The target was an ABC transporter ATP-binding protein from Bacteroidota, possibly a single domain of it. Proteins of this family use ATP to power transport across membranes. The binder was a minibinder of 80 residues, built mainly from four helices. Structures and outcomes alike were computed from modelled complexes, not measured, so whether any of these designs really binds is unknown.

Target sequence: MHTILEIKNIDVSYKQQKVLENGSLTLKESTLTALLGRNGSGKSTLLNTISGFLKPTKGEISVSGVNIYKSNPATRARLISYLESTPLSPQNITVKELVAFGRYPYLNLFTSLSEKDLTIINFALFQCGLSQFSDRLFNELSDGEKQKVFIARAIAQNTPLIILDEPTSHLDFIARRETIKLLKTLCLKENKTILFSSHEPELCIELADRFVITANHTFSEVNKGEVLKTLINSY

Starting binder sequence: MKEKIYKLLRKFIKKFVKKLKKEYKDNENLIFKFDLALELLDSDGDDEDVIMFVKIIFNRFPSLSVEYQKLLKEFKKKYI

Modelled complex:
Amino acid sequence: MHTILEIKNIDVSYKQQKVLENGSLTLKESTLTALLGRNGSGKSTLLNTISGFLKPTKGEISVSGVNIYKSNPATRARLISYLESTPLSPQNITVKELVAFGRYPYLNLFTSLSEKDLTIINFALFQCGLSQFSDRLFNELSDGEKQKVFIARAIAQNTPLIILDEPTSHLDFIARRETIKLLKTLCLKENKTILFSSHEPELCIELADRFVITANHTFSEVNKGEVLKTLINSY
Amino acid sequence: MKEKIYKLLRKFIKKFVKKLKKEYKDNENLIFKFDLALELLDSDGDDEDVIMFVKIIFNRFPSLSVEYQKLLKEFKKKYI
Repeated sequence: MHTILEIKNIDVSYKQQKVLENGSLTLKESTLTALLGRNGSGKSTLLNTISGFLKPTKGEISVSGVNIYKSNPATRARLISYLESTPLSPQNITVKELVAFGRYPYLNLFTSLSEKDLTIINFALFQCGLSQFSDRLFNELSDGEKQKVFIARAIAQNTPLIILDEPTSHLDFIARRETIKLLKTLCLKENKTILFSSHEPELCIELADRFVITANHTFSEVNKGEVLKTLINSY
Repeated sequence: MKEKIYKLLRKFIKKFVKKLKKEYKDNENLIFKFDLALELLDSDGDDEDVIMFVKIIFNRFPSLSVEYQKLLKEFKKKYI
């Protein structure tokens, strides 16, 4: 199994305050990893650092062997797709049109979507169970269906690492469970490596493969059987 | 030729980000991202690279990526 994400001894500061210290992590291909911890424990800071938007003060981060902070933005766009936790709901757009934006990081002023891009978009819709909704307006969908569209958009970018910040926080229990199961299926069947944050540990313990906890100004991987104990002790 | 167009686009994007920052002034996460984008837009970095970074910021938010495409369409009509 290939290493997709490698974090080597990073320190991260935000507004001149140290948030994370001496953290390391390795993620292998085809794994679903839950990032857990209290709000304010550094989850979003860690995700922004991994994705190239908050440079660590020490250490290094590589995705598929490429150092993120020594690479140009086109290279980063081929390595990492990211879905933010703060949903802004686009208006007057079809499901297919919204998923197509996953390909737009690869376009410049002078290029447009190719036949290859259309194939990737349609396959992302299929992988997320959305082919029948392709021509429907996004705003007509349920919250769970809308979340699957945003996931399909992230999949359409076709990157080795996918980062989702609190992707289930606004969903009811059934939709939350279905969403995490979809993420697991994408890892198993489509060889995607997915890192998602959550503050609700029990579904994550049931459905995810790997567990990373932010606590005590650091982060570390924790075995499945120790997750709840570790979270309780960090509060 | 391309250099001049990207330099103009960079300026066009800067005005757009300032407008978004005013519109979303109460959203701390968006304001953080817009301030990051403005810092990049004000840097001495390569025009095409800076524009790509800002596009990636917009792409993290589905609604902003739609707004960015509207901006590009308007820019192309005016300058291309």

The site on the target was broad and mostly nonpolar, with a few charged points. Target residues Phe53, Pro73 and Ala74 formed one greasy area, and Phe101, Tyr104 and Pro105 formed another. Leu88 and Pro90 lay in one loop, Leu109 and Phe110 in a second. Among these surfaces stood the acidic residues Glu84 and Asp165 and the basic residue Arg153. In the starting model, binder helix 1 faced Leu109 and Phe110, helix 2 faced Phe53 and Glu84, helix 3 crossed the Pro73 and Pro105 region, and helix 4 ran along Leu88, Phe101 and Tyr104.

Each variant below was compared with the reference, meaning the best design so far. The starting binder was the first reference.

### Variant 1: K2R, L9F, N29K, R60S

This variant combined K2R and L9F in helix 1, N29K in helix 2 and R60S in helix 3. It ranked higher than the reference, and all four mutations were carried forward. Arg2 still lay against target Phe110, as Lys2 had, and Phe9 kept Leu9's place on Leu109. Asn29 had only just reached Glu84, whereas Lys29 formed salt bridges with Glu84 and Asp165. At position 60, the arginine side chain had bonded to Asn48, Ser51, Tyr82 and Glu84. Ser60 gave up those bonds but kept contact with Phe53 and Tyr82, along with a backbone-to-backbone hydrogen bond to Glu84. The new positive charge beside two acids probably helped, though the four mutations were not tested apart.

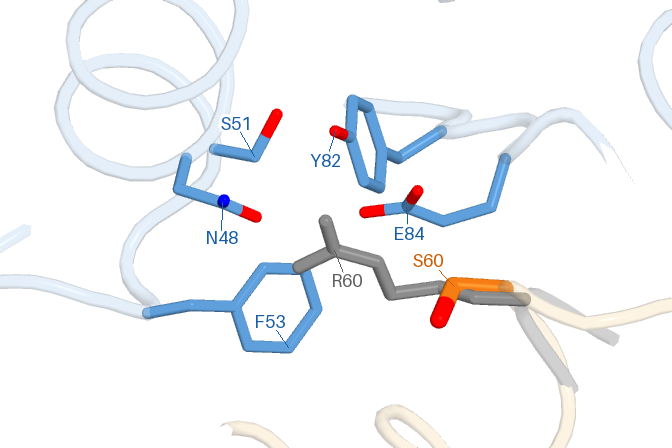
Close-up of R60S, with the old side chain in gray, the new one in orange and target residues Asn48, Ser51, Phe53, Tyr82 and Glu84 in blue. The close-ups each come from a single predicted structure, whose polar contacts are dashed; only those that persist from model to model count as bonds in the text.

### Variant 2: E48N, S60L

Here E48N and S60L were made together, both in helix 3. The variant ranked lower, and the reference stood. Glu48 had come only marginally near target Asn108, and Asn48 made no lasting contact. Leu60 still rested on Phe53 and Tyr82, but the backbone hydrogen bond between position 60 and Glu84 was gone. Nearby, binder Pro62 exchanged Leu83 and Arg153 for Pro90, and Val66 lost Pro90. The bulkier leucine may have disturbed the close backbone pairing that serine had allowed.

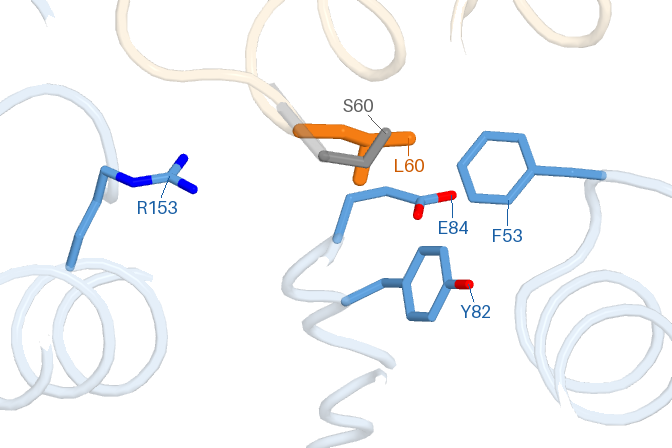
Close-up of S60L, with target residues Phe53, Tyr82, Glu84 and Arg153.

### Variant 3: S43T, P62L

S43T, in a loop, was paired with P62L at the beginning of helix 4. The predicted effect was neutral, and the reference was kept. Neither Ser43 nor Thr43 made a steady contact with the target. Pro62 had lain against Leu83, Phe150 and Arg153, while Leu62 turned to Leu98 and Phe138. One nonpolar side chain had replaced another and found other nonpolar partners, which may be why little changed.

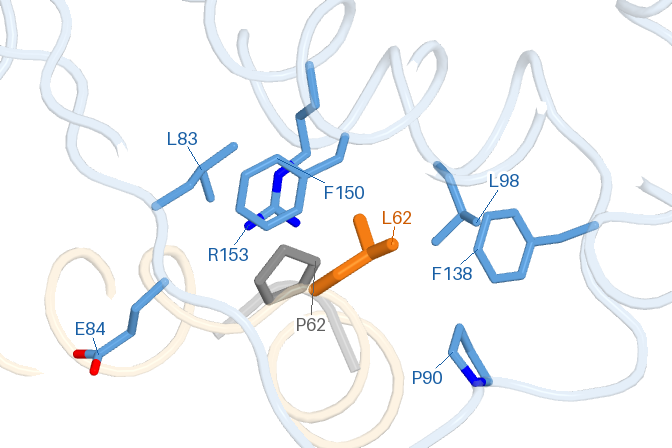
Close-up of P62L, with target residues Leu83, Glu84, Pro90, Leu98, Phe138, Phe150 and Arg153.

### Variant 4: F53P, P62N

This variant carried F53P in helix 3 and P62N in helix 4. The predicted effect was strongly negative, so the reference did not change. Phe53 of the binder had covered target Pro73 and Arg76, and Pro53 reached only Pro73. Asn62 kept Phe150 but traded Leu83 and Arg153 for Ser85. Proline generally fits poorly inside a helix, so F53P may have cost the binder some of its own stability as well as contact area, although P62N cannot be ruled out as a contributor.

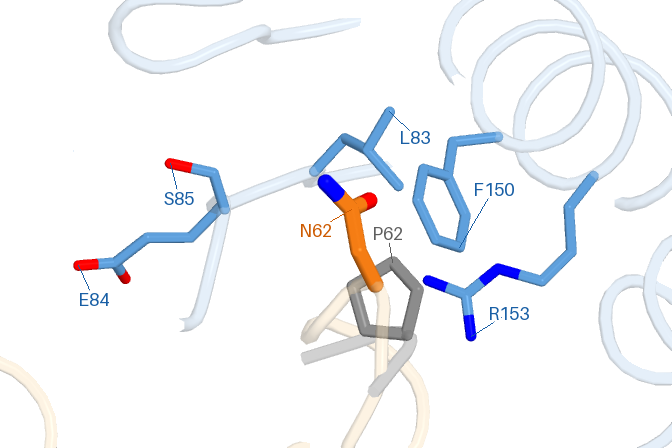
Close-up of P62N, with target residues Leu83, Glu84, Ser85, Phe150 and Arg153.

### Variant 5: K33N, K55R, S60Q, F61W

K33N in helix 2, K55R and S60Q in helix 3 and F61W in the following loop were introduced together. The variant ranked far lower, and none of the four was retained. Lys33 had formed a salt bridge with Glu84, a hydrogen bond to Asn48 and a contact with Phe53; Asn33 came only weakly near Glu84. Arg55 preserved the side-chain hydrogen bonds to the backbone of Tyr104 and Leu107 and also touched Tyr104's ring. Gln60 lost the backbone bond to Glu84, as Leu60 had. Trp61 kept Glu84 and added Thr86. Loss of the positive charge at position 33 is a plausible part of the drop, but the variant does not isolate it.

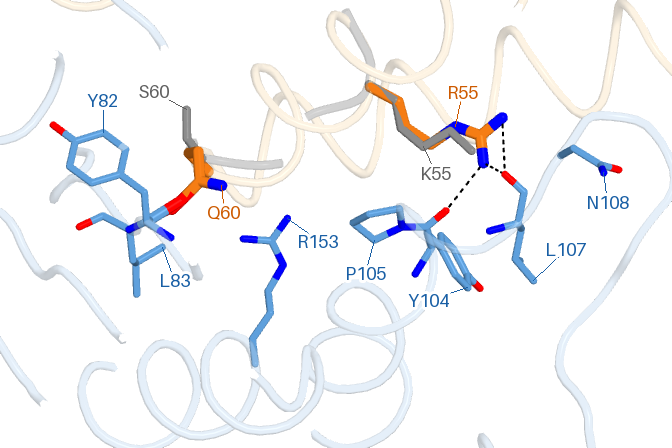
Close-up of S60Q and K55R, with target residues Tyr82, Leu83, Tyr104, Pro105, Leu107, Asn108 and Arg153.

### Variant 6: N59D, K76R

N59D, late in helix 3, came with K76R in helix 4. The variant ranked level with the reference, which was left as it was. Asp59 retained the hydrogen bond from its backbone to Arg153, and no salt bridge to that arginine appeared. Arg76 still bonded to the backbone of Leu109 but no longer lay against its side chain. Elsewhere, Lys55 lost its bond to the backbone of Leu107, and Pro62 moved off Arg153. Both changes preserved a main hydrogen bond at their position, which may account for the small effect.

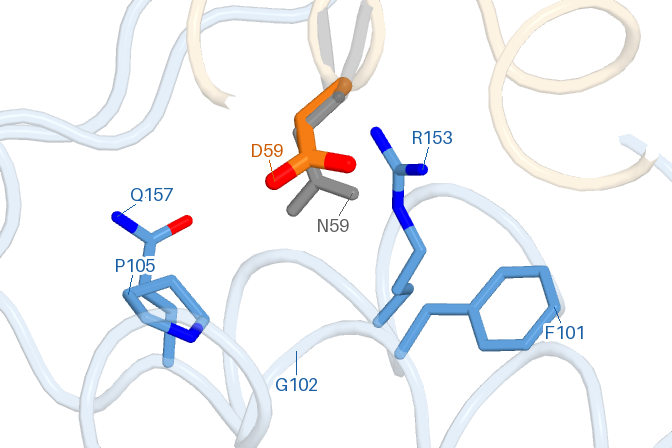
Close-up of N59D, with target residues Phe101, Gly102, Pro105, Arg153 and Gln157.

### Variant 7: E48A, V66K

The mutations were E48A in helix 3 and V66K in helix 4. This variant ranked far lower, and the reference remained in place. The model also placed the binder differently on the target. Val66 had sat against Pro90 and Phe101; Lys66 made no steady contact in the new placement, and neither did Ala48. A charged side chain suits such a nonpolar spot poorly, which is a likely reason for the loss, though E48A was changed at the same time.

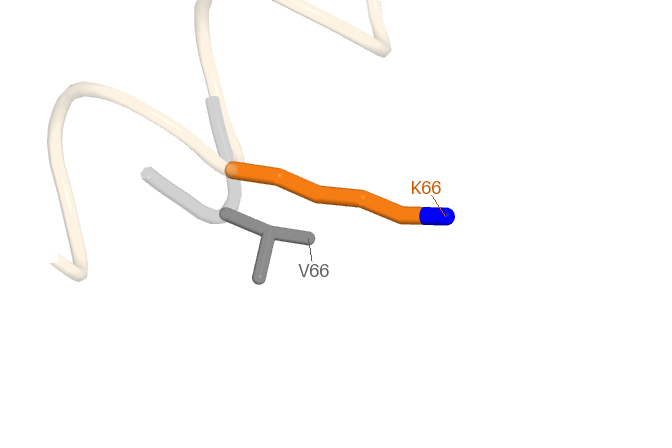
Close-up of V66K, with the old binder laid onto the new pose; no target residue is close enough to be drawn.

### Variant 8: L36Y, F58I

L36Y in helix 2 was combined with F58I in helix 3. The predicted effect was strongly negative, and neither mutation was adopted. Even so, Tyr36 still met target Phe53, as Leu36 had. Position 58 did not touch the target before or after. Tyr6 even gained a hydrogen bond to the backbone of Leu109, and Lys55 a contact with Pro105. The contacts therefore do not explain the result.

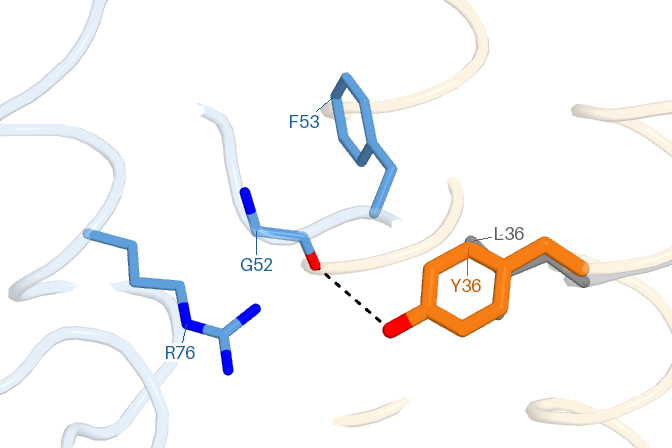
Close-up of L36Y, with target residues Gly52, Phe53 and Arg76.

### Variant 9: I5T, K33S, I57V, F75V

Four mutations were made at once: I5T in helix 1, K33S in helix 2, I57V in helix 3 and F75V in helix 4. The variant fell far below the reference, which was retained. The modelling gave no trustworthy placement, so new contacts cannot be described. In the reference, Ile5 lay on Phe110, Ile57 on Phe53, and Phe75 only lightly against Leu109, while Lys33 joined Glu84, Asn48 and Phe53. Serine cannot supply lysine's charge to Glu84, and this may have contributed, as with Asn33 earlier.

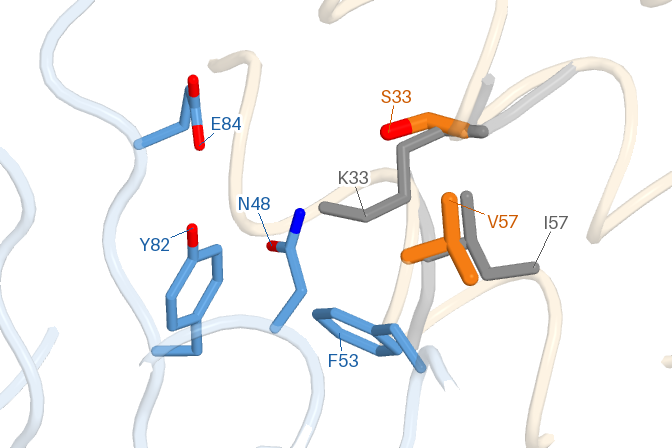
Close-up of K33S and I57V, with target residues Asn48, Phe53, Tyr82 and Glu84.

### Variant 10: Y6F, D49N

Y6F in helix 1 and D49N in helix 3 made up this variant. It ranked far lower, and the reference carried on. The binder was again modelled in a different position. Tyr6 had touched both Leu109 and Phe110, but Phe6 touched only Leu109. Asn49 met Tyr104 where Asp49 had met Pro73. Both mutations were small in size, and the contacts show that the binder moved without showing why.

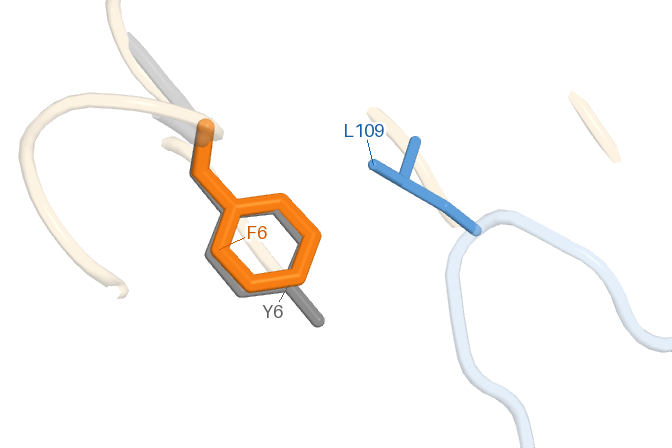
Close-up of Y6F, with the old binder laid onto the new pose and target residue Leu109.

### Variant 11: R2Q, D49Y

R2Q in helix 1 was tested with D49Y in helix 3. The predicted effect was strongly negative, and both mutations were dropped. No reliable placement emerged, so only the lost contacts can be named: Arg2 on Phe110 and Asp49 on Pro73. Tyrosine is much larger than aspartate and may not have fitted where Asp49 had been, but the model cannot confirm this or separate it from R2Q.

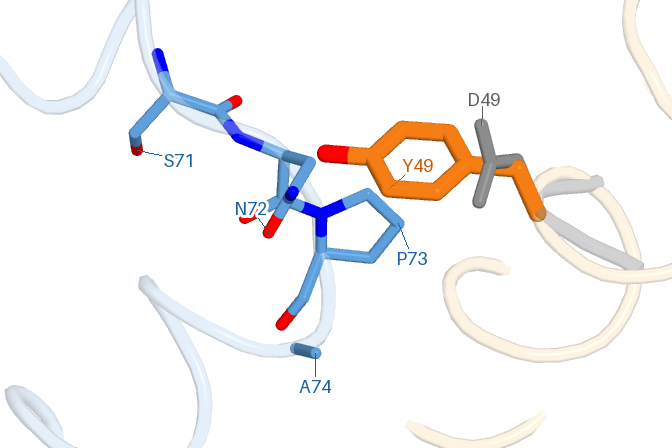
Close-up of D49Y, with the variant laid onto the earlier design's pose and target residues Ser71, Asn72, Pro73 and Ala74.

### Variant 12: Y6Q, K29N

This variant joined Y6Q in helix 1 to K29N in helix 2. It ranked lower, though not drastically, and the reference was unchanged. Gln6 made only faint contact with Leu109 and Phe110, which Tyr6 had covered well. Asn29 held Glu84 through a hydrogen bond but lost Asp165, whereas Lys29 had formed salt bridges with both. Replacing an aromatic ring and a positive charge with neutral amides probably weakened both places, in shares that remain unknown.

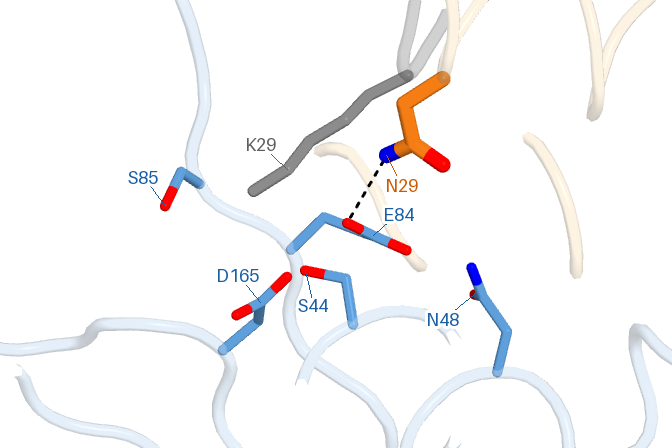
Close-up of K29N, with target residues Ser44, Asn48, Glu84, Ser85 and Asp165.

### Variant 13: S63I, Q69V

S63I and Q69V both lay in helix 4. The predicted effect was positive, and the pair entered the reference. Ile63 met the same residues as Ser63, Leu88 and Pro90, and Val69 met the same ones as Gln69, Phe101 and Tyr104. Tyr6 gained a hydrogen bond to the backbone of Leu109, and Phe75 settled against that residue, while Lys55 lost its bond to the backbone of Tyr104. Nonpolar side chains probably suited these nonpolar neighbors better than polar ones.

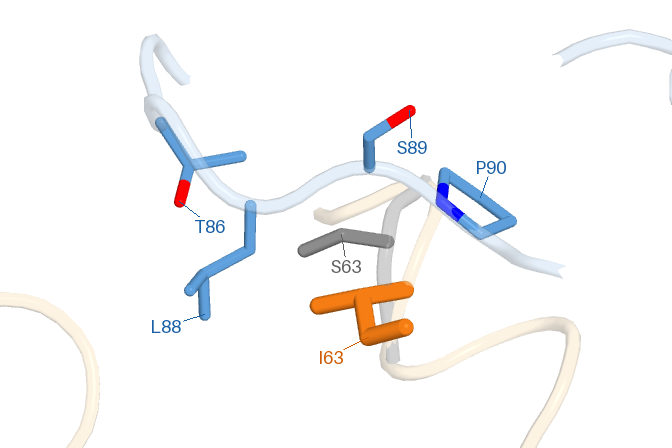
Close-up of S63I, with target residues Thr86, Leu88, Ser89 and Pro90.

### Variant 14: Y24P, V66A

Y24P in helix 1 was paired with V66A in helix 4. The variant ranked far lower, leaving the reference intact. No dependable placement was obtained. Tyr24 had lain against Leu88, and Val66 against Pro90 and Phe101. Proline within a helix is a likely source of trouble, while alanine offers less nonpolar surface than valine; the two effects cannot be told apart.

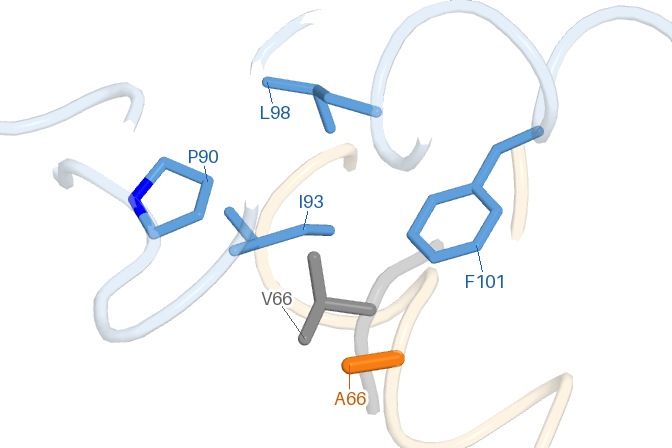
Close-up of V66A, with the variant laid onto the earlier design's pose and target residues Pro90, Ile93, Leu98 and Phe101.

### Variant 15: M52D, N59L

M52D and N59L were both in helix 3. The variant ranked higher, and the two mutations were carried forward. Asp52 kept Pro73 but gave up the contacts Met52 had made with Ala74 and Pro105. Asn59 had touched Pro105 and bonded to Arg153 through both side chain and backbone. Leu59 lost the side-chain bond, kept the backbone one and covered Tyr104 as well as Pro105. Lys55 regained its bond to the backbone of Tyr104, while Ser65 lost its bond to Arg153. The added nonpolar contact at position 59 may have outweighed the losses, but M52D's share is unresolved.

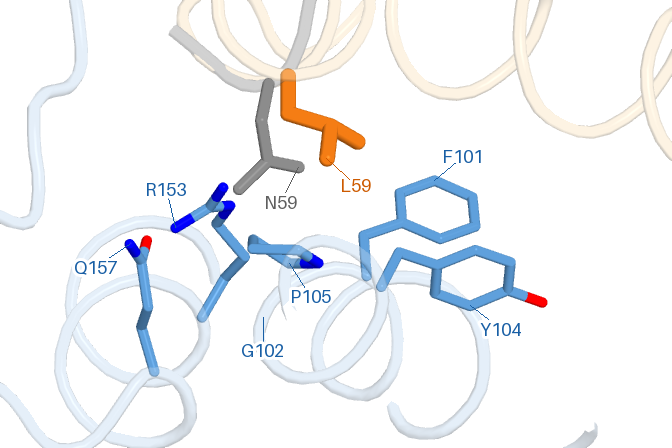
Close-up of N59L, with target residues Phe101, Gly102, Tyr104, Pro105, Arg153 and Gln157.

### Variant 16: R2Y, F9M, L36A, I63V

The mutations were R2Y and F9M in helix 1, L36A in helix 2 and I63V in helix 4. The variant ranked lower, and the reference was not replaced. Tyr2 stayed on Phe110 and Met9 on Leu109. Ala36, however, made only slight contact with Phe53, and Val63 kept Leu88 but lost Pro90. Tyr6 also lost its hydrogen bond to the backbone of Leu109. The smaller nonpolar side chains at positions 36 and 63 may have left the surface less well covered.

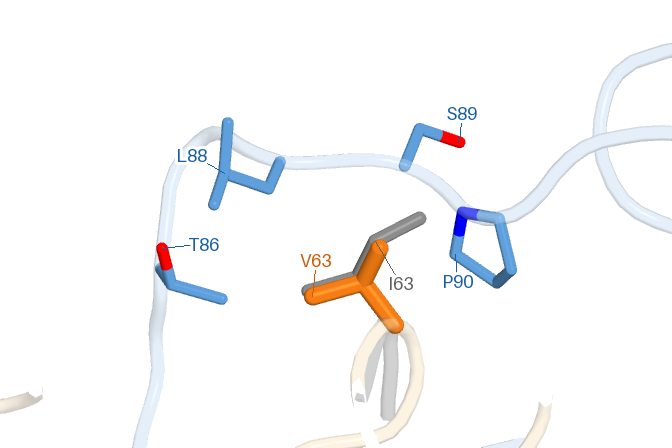
Close-up of I63V, with target residues Thr86, Leu88, Ser89 and Pro90.

### The final design

The best design overall was the one reached with M52D and N59L, which also carried K2R, L9F, N29K, R60S, S63I and Q69V. It was predicted to rank far above the starting binder.

Final binder sequence: MREKIYKLFRKFIKKFVKKLKKEYKDNEKLIFKFDLALELLDSDGDDEDVIDFVKIIFLSFPILSVEYVKLLKEFKKKYI

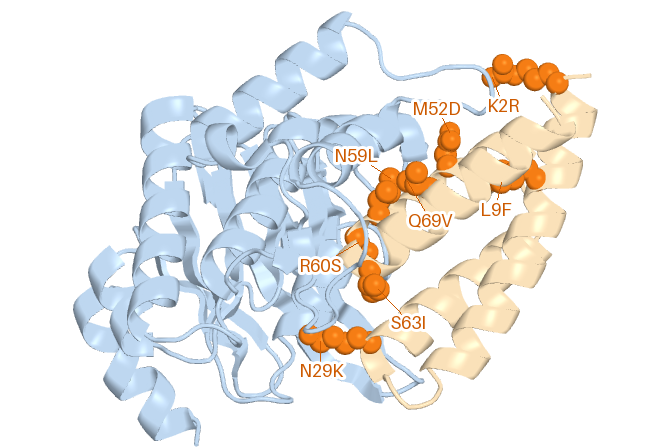
The whole final complex, with the target in pale blue, the binder in pale orange and the side chains that differ from the start as orange spheres.

### What this target wants from a binder

The predictions favored positive charge facing Glu84 and Asp165. Lysine at binder positions 29 and 33 supplied it, and variants that replaced either one ranked lower, always alongside other mutations.

Along helix 4, they favored nonpolar side chains of sufficient size: isoleucine at 63 over Leu88 and Pro90, valine at 66 over Pro90 and Phe101, and valine at 69 over Phe101 and Tyr104. Both lysine and alanine at 66 appeared in variants that fell far. Leucine at 59 extended this nonpolar cover to Tyr104 and Pro105, whereas aspartate there changed little.

In helix 1, Tyr6 and Phe9 served Leu109 and Phe110, and replacements at either position came with lower ranks. Leu36 suited Phe53 better than alanine or tyrosine appeared to, though the tyrosine result was not explained by its contacts. At position 60, a small serine was compatible with the backbone bond to Glu84; leucine and glutamine both lost it.

The predictions advised against proline within the helices at 24 or 53, and against changing Asp49, although each of these was tested only in company. The value of Asp52 itself remains open.